Client: What is the target, and where does the binder sit on it?

Consultant: It is a single-stranded DNA-binding protein from Halanaerobiales. The site is a surface of strands and nearby loops that mixes charged, polar and hydrophobic side chains.

Client: The target sequence is: MLNHIVLIGRLVRDPELRYISNGTAVSNFTLAVERNYTNQQGERDVDFIRIVTWRKLAETCAHHLGKGRLVAVEGSLQISSSEKDGRTYTNPQVIANEVRFLDWPNDNNRDNRSTNNTNATNNNNNDSGNDTTDNFDIDDNFDVPF

The starting design, a helical minibinder of 92 residues, is: SSDEDDRILAKLMRQFRSQLGNLLGILDDEQTKRLKEMLRLMREGREEEADEVMDEMLDEIGEDDRELVTNIMFLFEIGRDVLDYMAARRRQ

Backbone model:
Amino acid sequence: MLNHIVLIGRLVRDPELRYISNGTAVSNFTLAVERNYTNQQGERDVDFIRIVTWRKLAETCAHHLGKGRLVAVEGSLQISSSEKDGRTYTNPQVIANEVRFLDWPNDNNRDNRSTNNTNATNNNNNDSGNDTTDNFDIDDNFDVPF
Amino acid sequence: SSDEDDRILAKLMRQFRSQLGNLLGILDDEQTKRLKEMLRLMREGREEEADEVMDEMLDEIGEDDRELVTNIMFLFEIGRDVLDYMAARRRQ
């Protein structure tokens, strides 16, 4: 059986960090992953993907990452599923094995890390907030696409 | 724009309902009471008290059910986002 997912995107907010019994760290964050095509309204849809990190990785992410940071996440997809009152609910999340930081803190990544940087500026506006479920929200049991 | 905010709120509400429905299908009666208490406190703006209820729930669950822990955390996160967007719209 194979379950492997790789994502590159930006954090929509600072990670949440909590410690549960016995001091185990857990941290959640949401990754905005822009699709590489435009919908019928001429907008790029954005997928919002829930990322879970545990133990040392959770502490590392919560301490070093924040809103807008660009990361690569490697992990596995888990879909929580249950039934209540005849309705089925599904909630996907990615359990991260690795998170790689693709930019530096306070880095406007259009430039190098020198004050003399004259490199071209890239527009990193990948947080569009577009409704990614307009045409693919099949039913109430379907969550944000993975 | 306000149109963009409406789309984000609608998406957050769908995620919240889906997450809540999932949890209500898993939780026992006592855990359901605690979850509802947490949500009520959040709606009332008593976030510190809601946070304490969540921490107590997560401590009682522990690593024995990692999926349940992370699902509760996501519900709290989505709920906060919904309430923040609703508050911002009322101020307009």
């Amino acid at each position: 059986m194979l379950n492997h997912i790789v994502l590159i995107g930006r954090l929509v907010r600072d990670p949440e960090l909590r410690y549960i019994s016995n001091g185990t760290a857990v941290s959640n964050f949401t990754l905005a992953v822009e699709r590489n095509y435009t919908n019928q309204q001429g907008e790029r849809d954005v997928d919002f993907i829930r990322i879970v990190t545990w133990r040392k990785l959770a502490e590392t992410c919560a301490h070093h990452l924040g809103k807008g940071r660009l990361v690569a996440v490697e992990g596995s997809l888990q879909i929580s599923s249950s039934e209540k009152d005849g309705r089925t609910y599904t909630n996907p999340q990615v359990i991260a094995n690795e998170v790689r930081f693709l930019d530096w803190p306070n880095d406007n990544n259009r430039d190098n890390r020198s004050t003399n940087n004259t490199n071209a500026t890239n527009n990193n506006n990948n947080d569009s907030g577009n409704d990614t479920t307009d045409n693919f929200d099949i039913d109430d049991n379907f969550d944000v696409p993975f | 724009s306000s149109d963009e905010d409406d789309r984000i709120l609608a998406k957050l509400m769908r995620q919240f309902r889906s997450q809540l429905g999932n949890l209500l299908g898993i939780l026992d009666d006592e855990q359901t009471k605690r979850l509802k208490e947490m949500l009520r406190l959040m709606r009332e703006g008593r976030e510190e008290e809601a946070d304490e209820v969540m921490d107590e729930m997560l401590d009682e669950i522990g690593e024995d059910d990692r999926e349940l822990v992370t699902n509760i955390m996501f519900l709290f996160e989505i709920g906060r986002d919904v309430l923040d967007y609703m508050a911002a719209r009322r101020r307009q």

How are its mutants judged?

Consultant: Each is made from the current lead and compared with it. Every structure and verdict on binding here is computed, not measured.

Client: What does I26R/E67R/R80S do?

Consultant: It ranks far worse. In the starting design, binder Ile26 on helix 1 rests against target Ser82, while Glu67 and Arg80 on helix 4 hydrogen-bond to target Ser80 and pair with target Glu16, respectively. The mutant cannot be placed reliably, and no single replacement can be blamed.

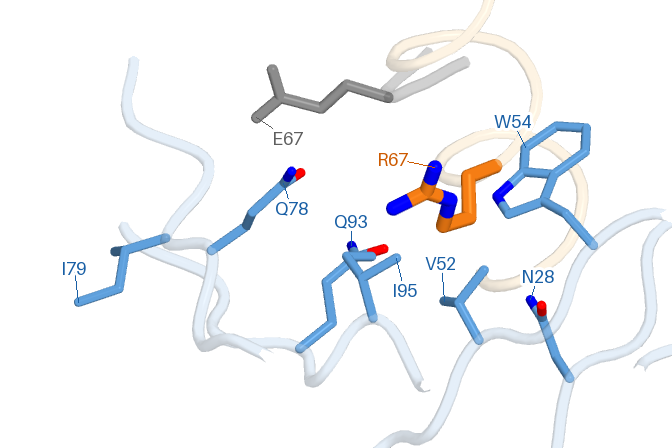
E67R overlaid on the earlier pose, with the old side chain gray, the new one orange and target residues, including Trp54 and Gln78, blue. Throughout, dashed lines are the polar contacts of just the one model drawn; only those that persist from model to model count as bonds in the text.

Client: And Q15Y/R80M?

Consultant: This is a far poorer predicted binder. Position 15 on helix 1 only grazes target Arg50 with either side chain. Met80 gives up the salt bridge to target Glu16 and the pose shifts, so the lost charge is the likelier cause.

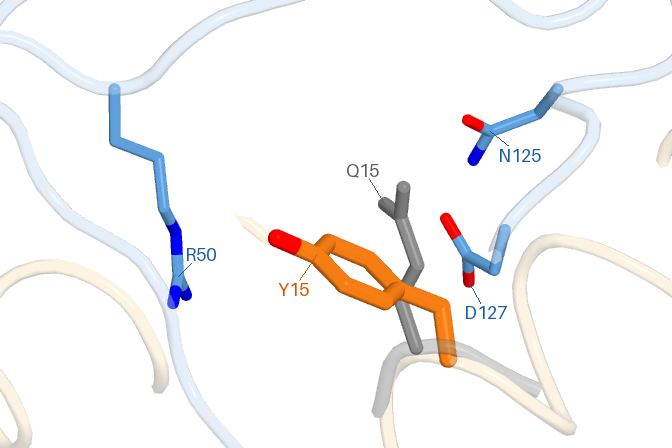
Q15Y near target Arg50, with the old binder overlaid on the new pose.

Client: How about N22V/M54L/D59Q?

Consultant: It ranks better and becomes the current lead. On helix 1, Val22 trades asparagine's side-chain hydrogen bonds for packing against target Ser80, Tyr89, Thr90 and Asn91. On helix 3, Leu54 lies against target Arg18 as methionine does, and the longer Gln59 keeps a bond to the target backbone at Ser21, adds one at Tyr19 and touches Ile20. Broader packing may explain the gain, but the pose shifts and the three effects cannot be separated.

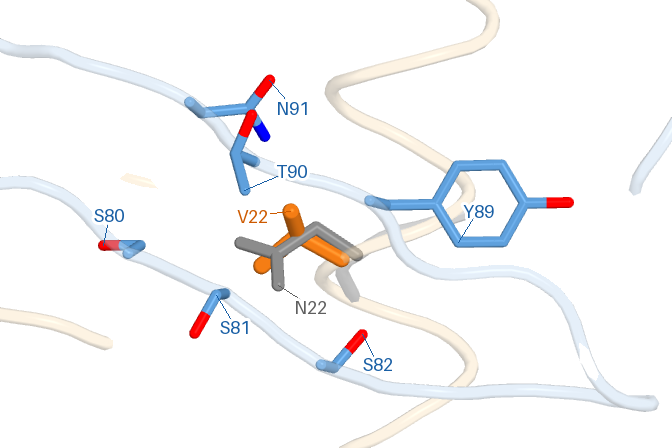
N22V among target Ser80, Tyr89 and Thr90, with the old binder overlaid on the new pose.

Client: What comes of K36R/R66E?

Consultant: It ranks about the same. Position 36 on helix 2 has no lasting target contact either way. On helix 4, Glu66 stays against target Trp54 and turns a like-charge encounter with target Arg55 into a salt bridge. The contacts do not explain why that brings no gain.

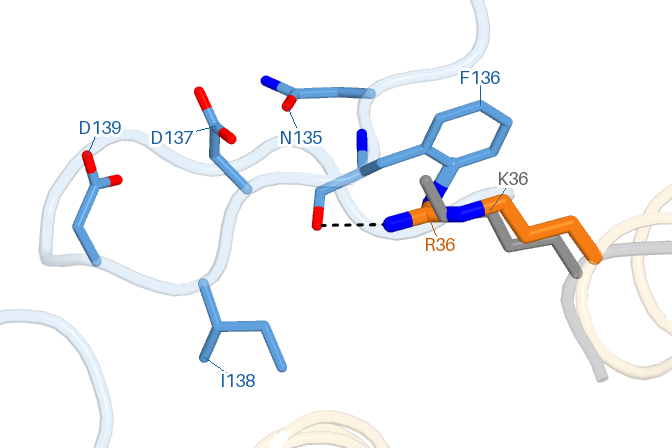
K36R with target residues Asn135 through Asp139.

Client: And R40K/R66S?

Consultant: Again the ranking hardly moves. Position 40 on helix 2 stays clear of the target, and Ser66 still meets target Trp54 in a shifted pose. Arginine seems dispensable at binder position 66.

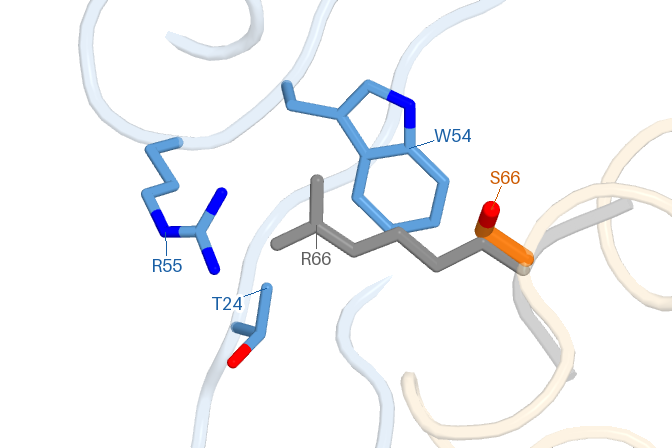
R66S beside target Thr24, Trp54 and Arg55.

Client: What about L24E/R80K?

Consultant: It is a comparable predicted binder. On helix 1, Leu24's packing against target Phe142 gives way to Glu24 brushing target Lys84. Although the pose shifts, Lys80 preserves the salt bridge to target Glu16, suggesting that either positive side chain serves.

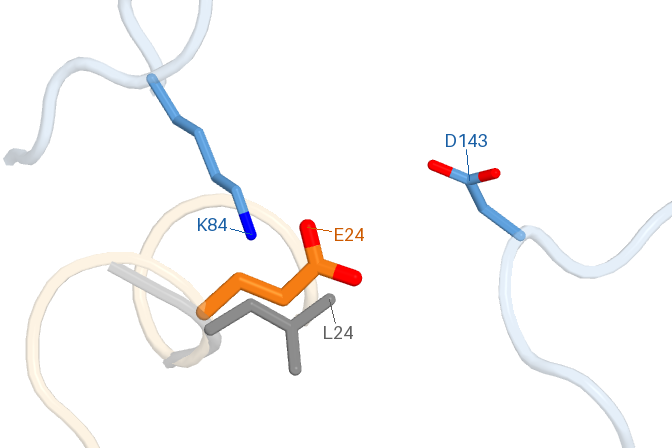
L24E near target Lys84 and Asp143, with the old binder overlaid on the new pose.

Client: How does R17Q/Q19M/R80L fare?

Consultant: It ranks far worse. On helix 1, Gln17 loses arginine's faint contacts, and Met19 loses glutamine's hydrogen bond to target Asn91. Leu80 cannot pair with target Glu16, and the binder adopts a different pose. An uncharged position 80 again accompanies a large drop, though never as a lone replacement.

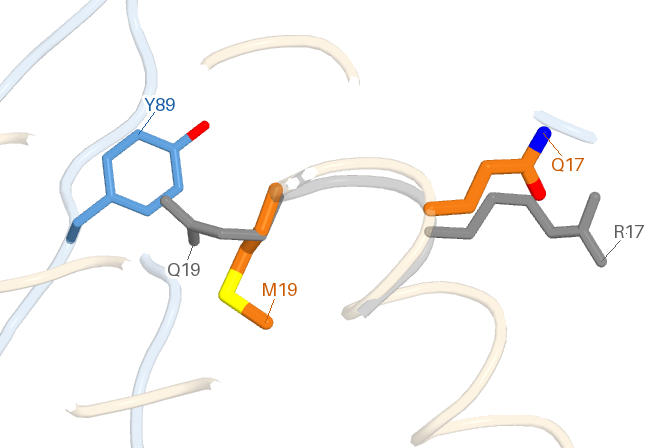
R17Q/Q19M near target Tyr89, with the old binder overlaid on the new pose.

Client: And L12A/Q19D?

Consultant: This is a far better predicted binder and becomes the current lead. Position 12 on helix 1 has no stable target contact before or after. Asp19 exchanges the hydrogen bond to target Asn91 for a salt bridge with target Arg50. Binder Gln15 also settles against that arginine, and binder Glu77 pairs with target Arg13. The new charge pairing probably helps, although Ala12 could contribute indirectly.

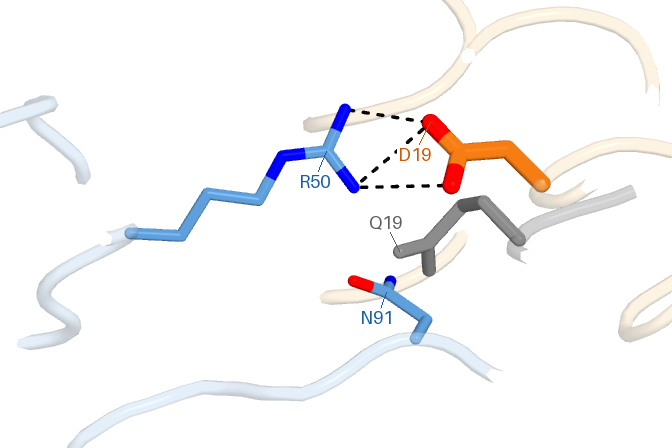
Q19D beside target Arg50 and Asn91.

Client: What does S18G/L24E/Q59D do?

Consultant: It ranks about level. Gly18 on helix 1 drops serine's hydrogen bond to the backbone of target Thr90, while Glu24 gains a salt bridge with target Lys84. Asp59 holds target Ser21 but lets go of Tyr19 and Ile20. The gains and losses may cancel, or each may matter little.

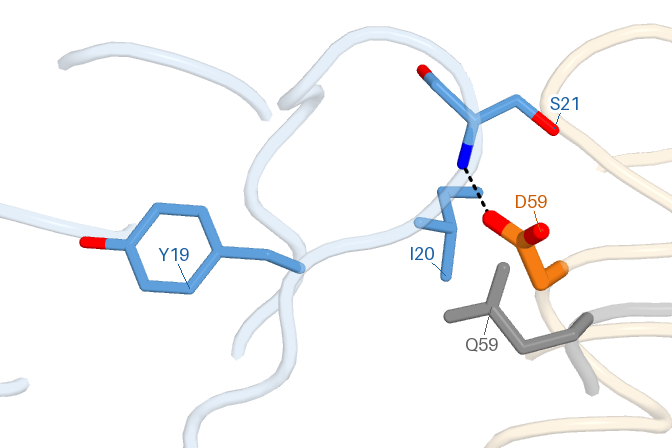
Q59D beside target Tyr19, Ile20 and Ser21.

Client: How about K11Q/F74N?

Consultant: That gives a poorer predicted binder. Position 11 on helix 1 hardly engages the target either way. Phe74 on helix 4 packs against target Asn28, Arg50, Val52 and Gln93, whereas Asn74 hydrogen-bonds to Asn28 and Gln93 and loses Val52 as the pose shifts. The new polar bonds apparently cannot make up for the broad aromatic ring.

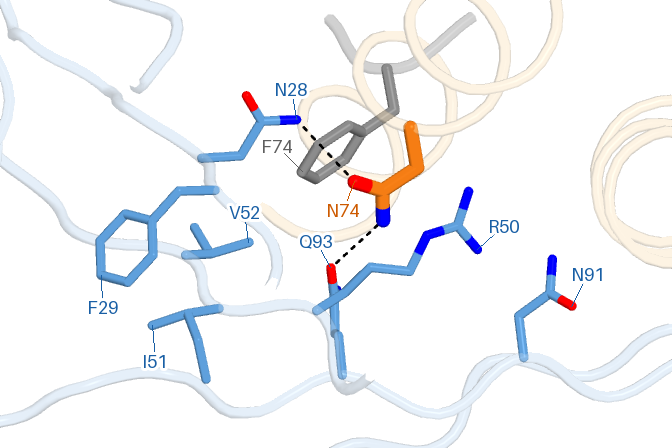
F74N among target Asn28, Arg50, Val52 and Gln93.

Client: And L54Q/R66V?

Consultant: It ranks far worse. Gln54 still touches target Arg18 and adds a hydrogen bond, and Val66 still touches target Trp54, so the local contacts do not explain the drop. The pose shifts, and binder Leu83 leaves target Pro145. Position 54 may need a hydrophobic residue, or the branched valine may suit helix 4 poorly.

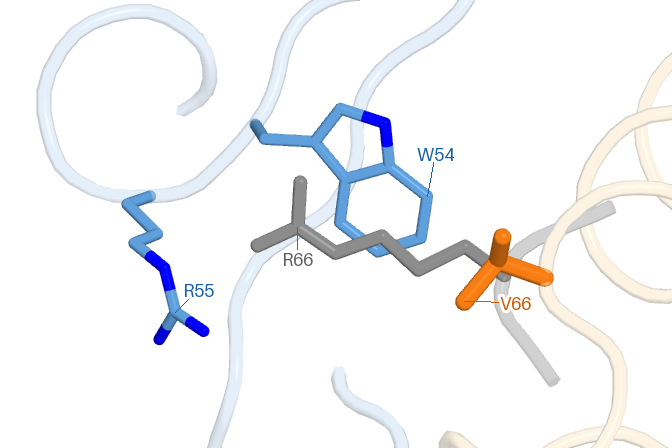
R66V beside target Trp54 and Arg55.

Client: What comes of R17H/D19Y?

Consultant: The mutant ranks worse. His17 gains packing against target Phe136. Tyr19 lies against target Arg50 and Asn91 and hydrogen-bonds to the arginine, but the salt bridge is gone. This suggests that charge is worth more than bulk at binder position 19.

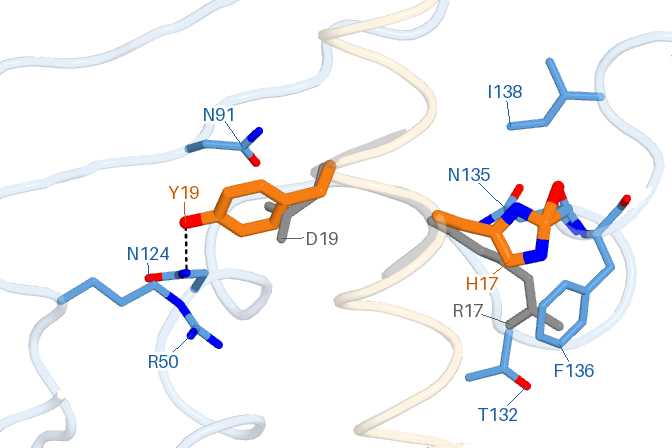
R17H/D19Y with target Arg50, Asn91 and Phe136.

Client: What about V22Y/K36T/Q59H?

Consultant: Predicted binding is much the same. Tyr22 lies along target Ser80 to Ser82 and keeps valine's backbone hydrogen bond to Ser82, but not its contacts with Tyr89 and Thr90. Thr36 loses the packing that Lys36 makes against target Phe142 in the current lead, and His59 simply rests on target Ser21. These positions seem fairly tolerant.

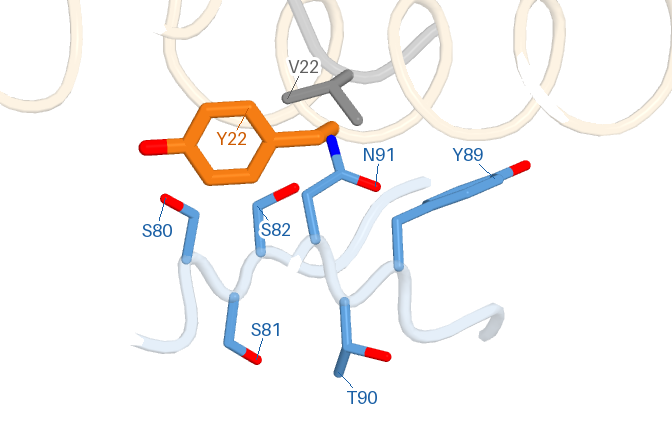
V22Y beside target Ser80, Ser81, Ser82 and Tyr89.

Client: How does E63D/D81I fare?

Consultant: It is a poorer predicted binder. Glu63, in the loop before helix 4, hydrogen-bonds to target Thr24 and pairs with target Arg55; the shorter Asp63 meets target Ile20 instead. On helix 4, Ile81 touches target Arg13 but lacks aspartate's salt bridge. The pose shifts, and either lost pairing could be responsible.

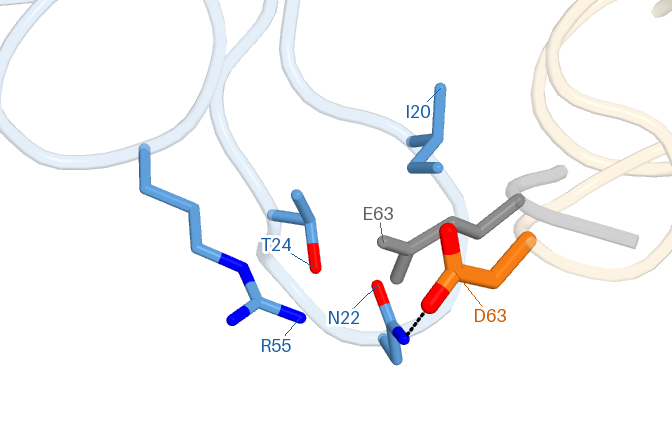
E63D near target Ile20, Thr24 and Arg55.

Client: And K11Q/G21V?

Consultant: The ranking is essentially unchanged. Gln11 makes no lasting contact. On helix 1, Val21 swaps glycine's backbone hydrogen bond to target Ser82 for packing against target Lys84 and Tyr89. Binder Ser18 and Val22 both lose target Thr90, which may offset the added packing.

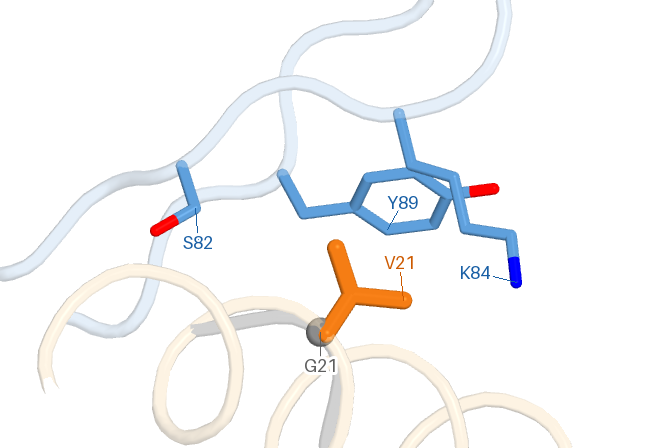
G21V near target Ser82, Lys84 and Tyr89, with the old binder overlaid on the new pose.

Client: What does D19K/G25N/V82L do?

Consultant: It ranks far worse, with no dependable pose to inspect. In the current lead, Gly25 on helix 1 just grazes target Ser82, and Val82 on helix 4 has no stable target contact. Lys19 puts a positive charge where aspartate pairs with target Arg50, so repulsion is a plausible but unproven cause.

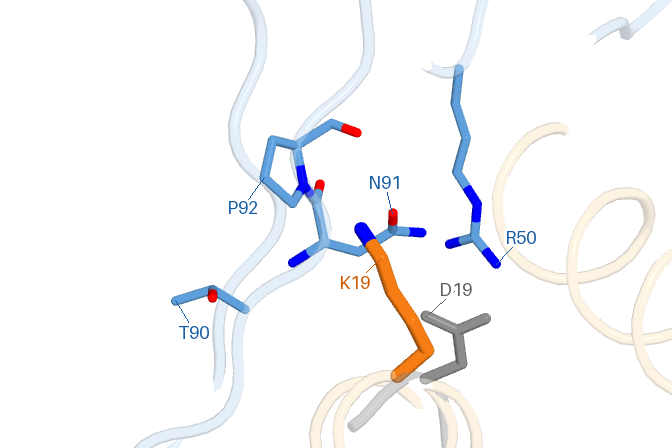
D19K overlaid on the earlier pose beside target Arg50 and Asn91.

Client: How about E4R/G21V?

Consultant: It is a similar predicted binder. Near the start of helix 1, Glu4 skims target Asn119, whereas Arg4 rests on target Asn123. Val21 again gains target Lys84 and Tyr89 while its neighbours lose target Thr90, apparently an even trade.

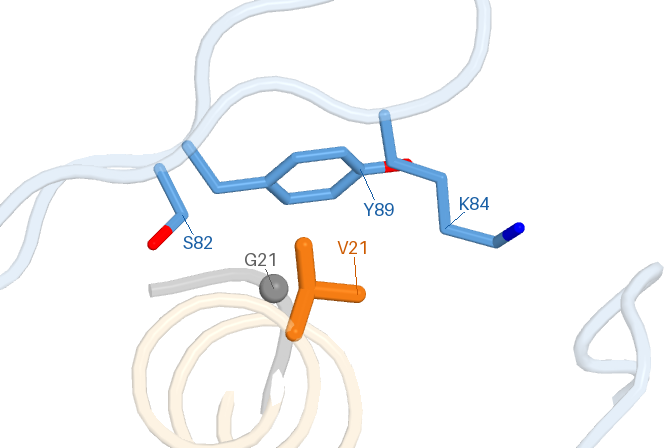
G21V beside target Ser82, Lys84 and Tyr89.

Client: And E4R/S18N?

Consultant: It ranks on a par with the current lead. Here Arg4 finds no lasting partner, and Asn18 makes the same hydrogen bond as serine to the backbone of target Thr90, so the interface changes little.

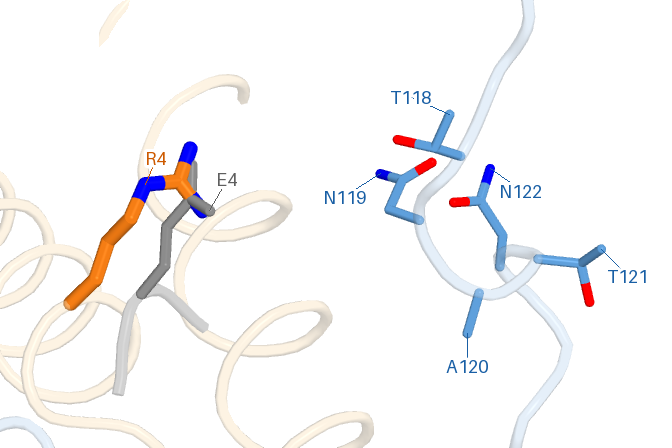
E4R with target residues Thr118 through Asn122.

Client: Which design is best overall?

Consultant: The one carrying L12A/Q19D/N22V/M54L/D59Q. It is a far better predicted binder than the start, with a confidently modelled interface.

Its sequence is: SSDEDDRILAKAMRQFRSDLGVLLGILDDEQTKRLKEMLRLMREGREEEADEVLDEMLQEIGEDDRELVTNIMFLFEIGRDVLDYMAARRRQ

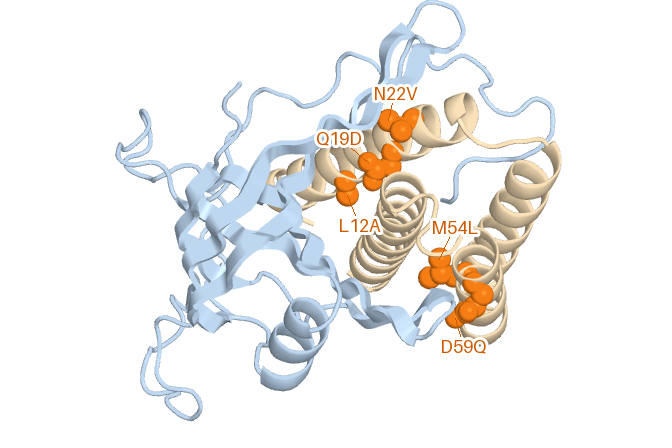
The final complex, with the target pale blue, the binder pale orange and the side chains that differ from the start as orange spheres.

Client: What does this target want from a binder?

Consultant: The predictions favor matched charges around a packed centre. They point most clearly to an acidic residue at binder position 19, facing target Arg50, and arginine or lysine at position 80, facing target Glu16. The best design also pairs its Glu63 with target Arg55, its Glu77 and Asp81 with target Arg13, and its Asp51 and Asp55 with target Arg18.

For packing, they favor aromatic Phe74 against the target's strands, alongside binder Thr70 and Met73. A hydrophobic residue such as Leu54 seems to suit target Arg18, and valine or tyrosine at binder position 22 fits along target Ser80 to Ser82. Binder positions 4, 11, 18, 21, 24, 36, 40 and 59 look more forgiving, and position 66 accepts glutamate or serine.

The predictions disfavor removing the charge at binder position 80, removing or reversing it at 19, and putting a small polar residue at 74, as well as the combinations L54Q/R66V and E63D/D81I. Because every mutant carries several replacements, each single-position preference remains an inference.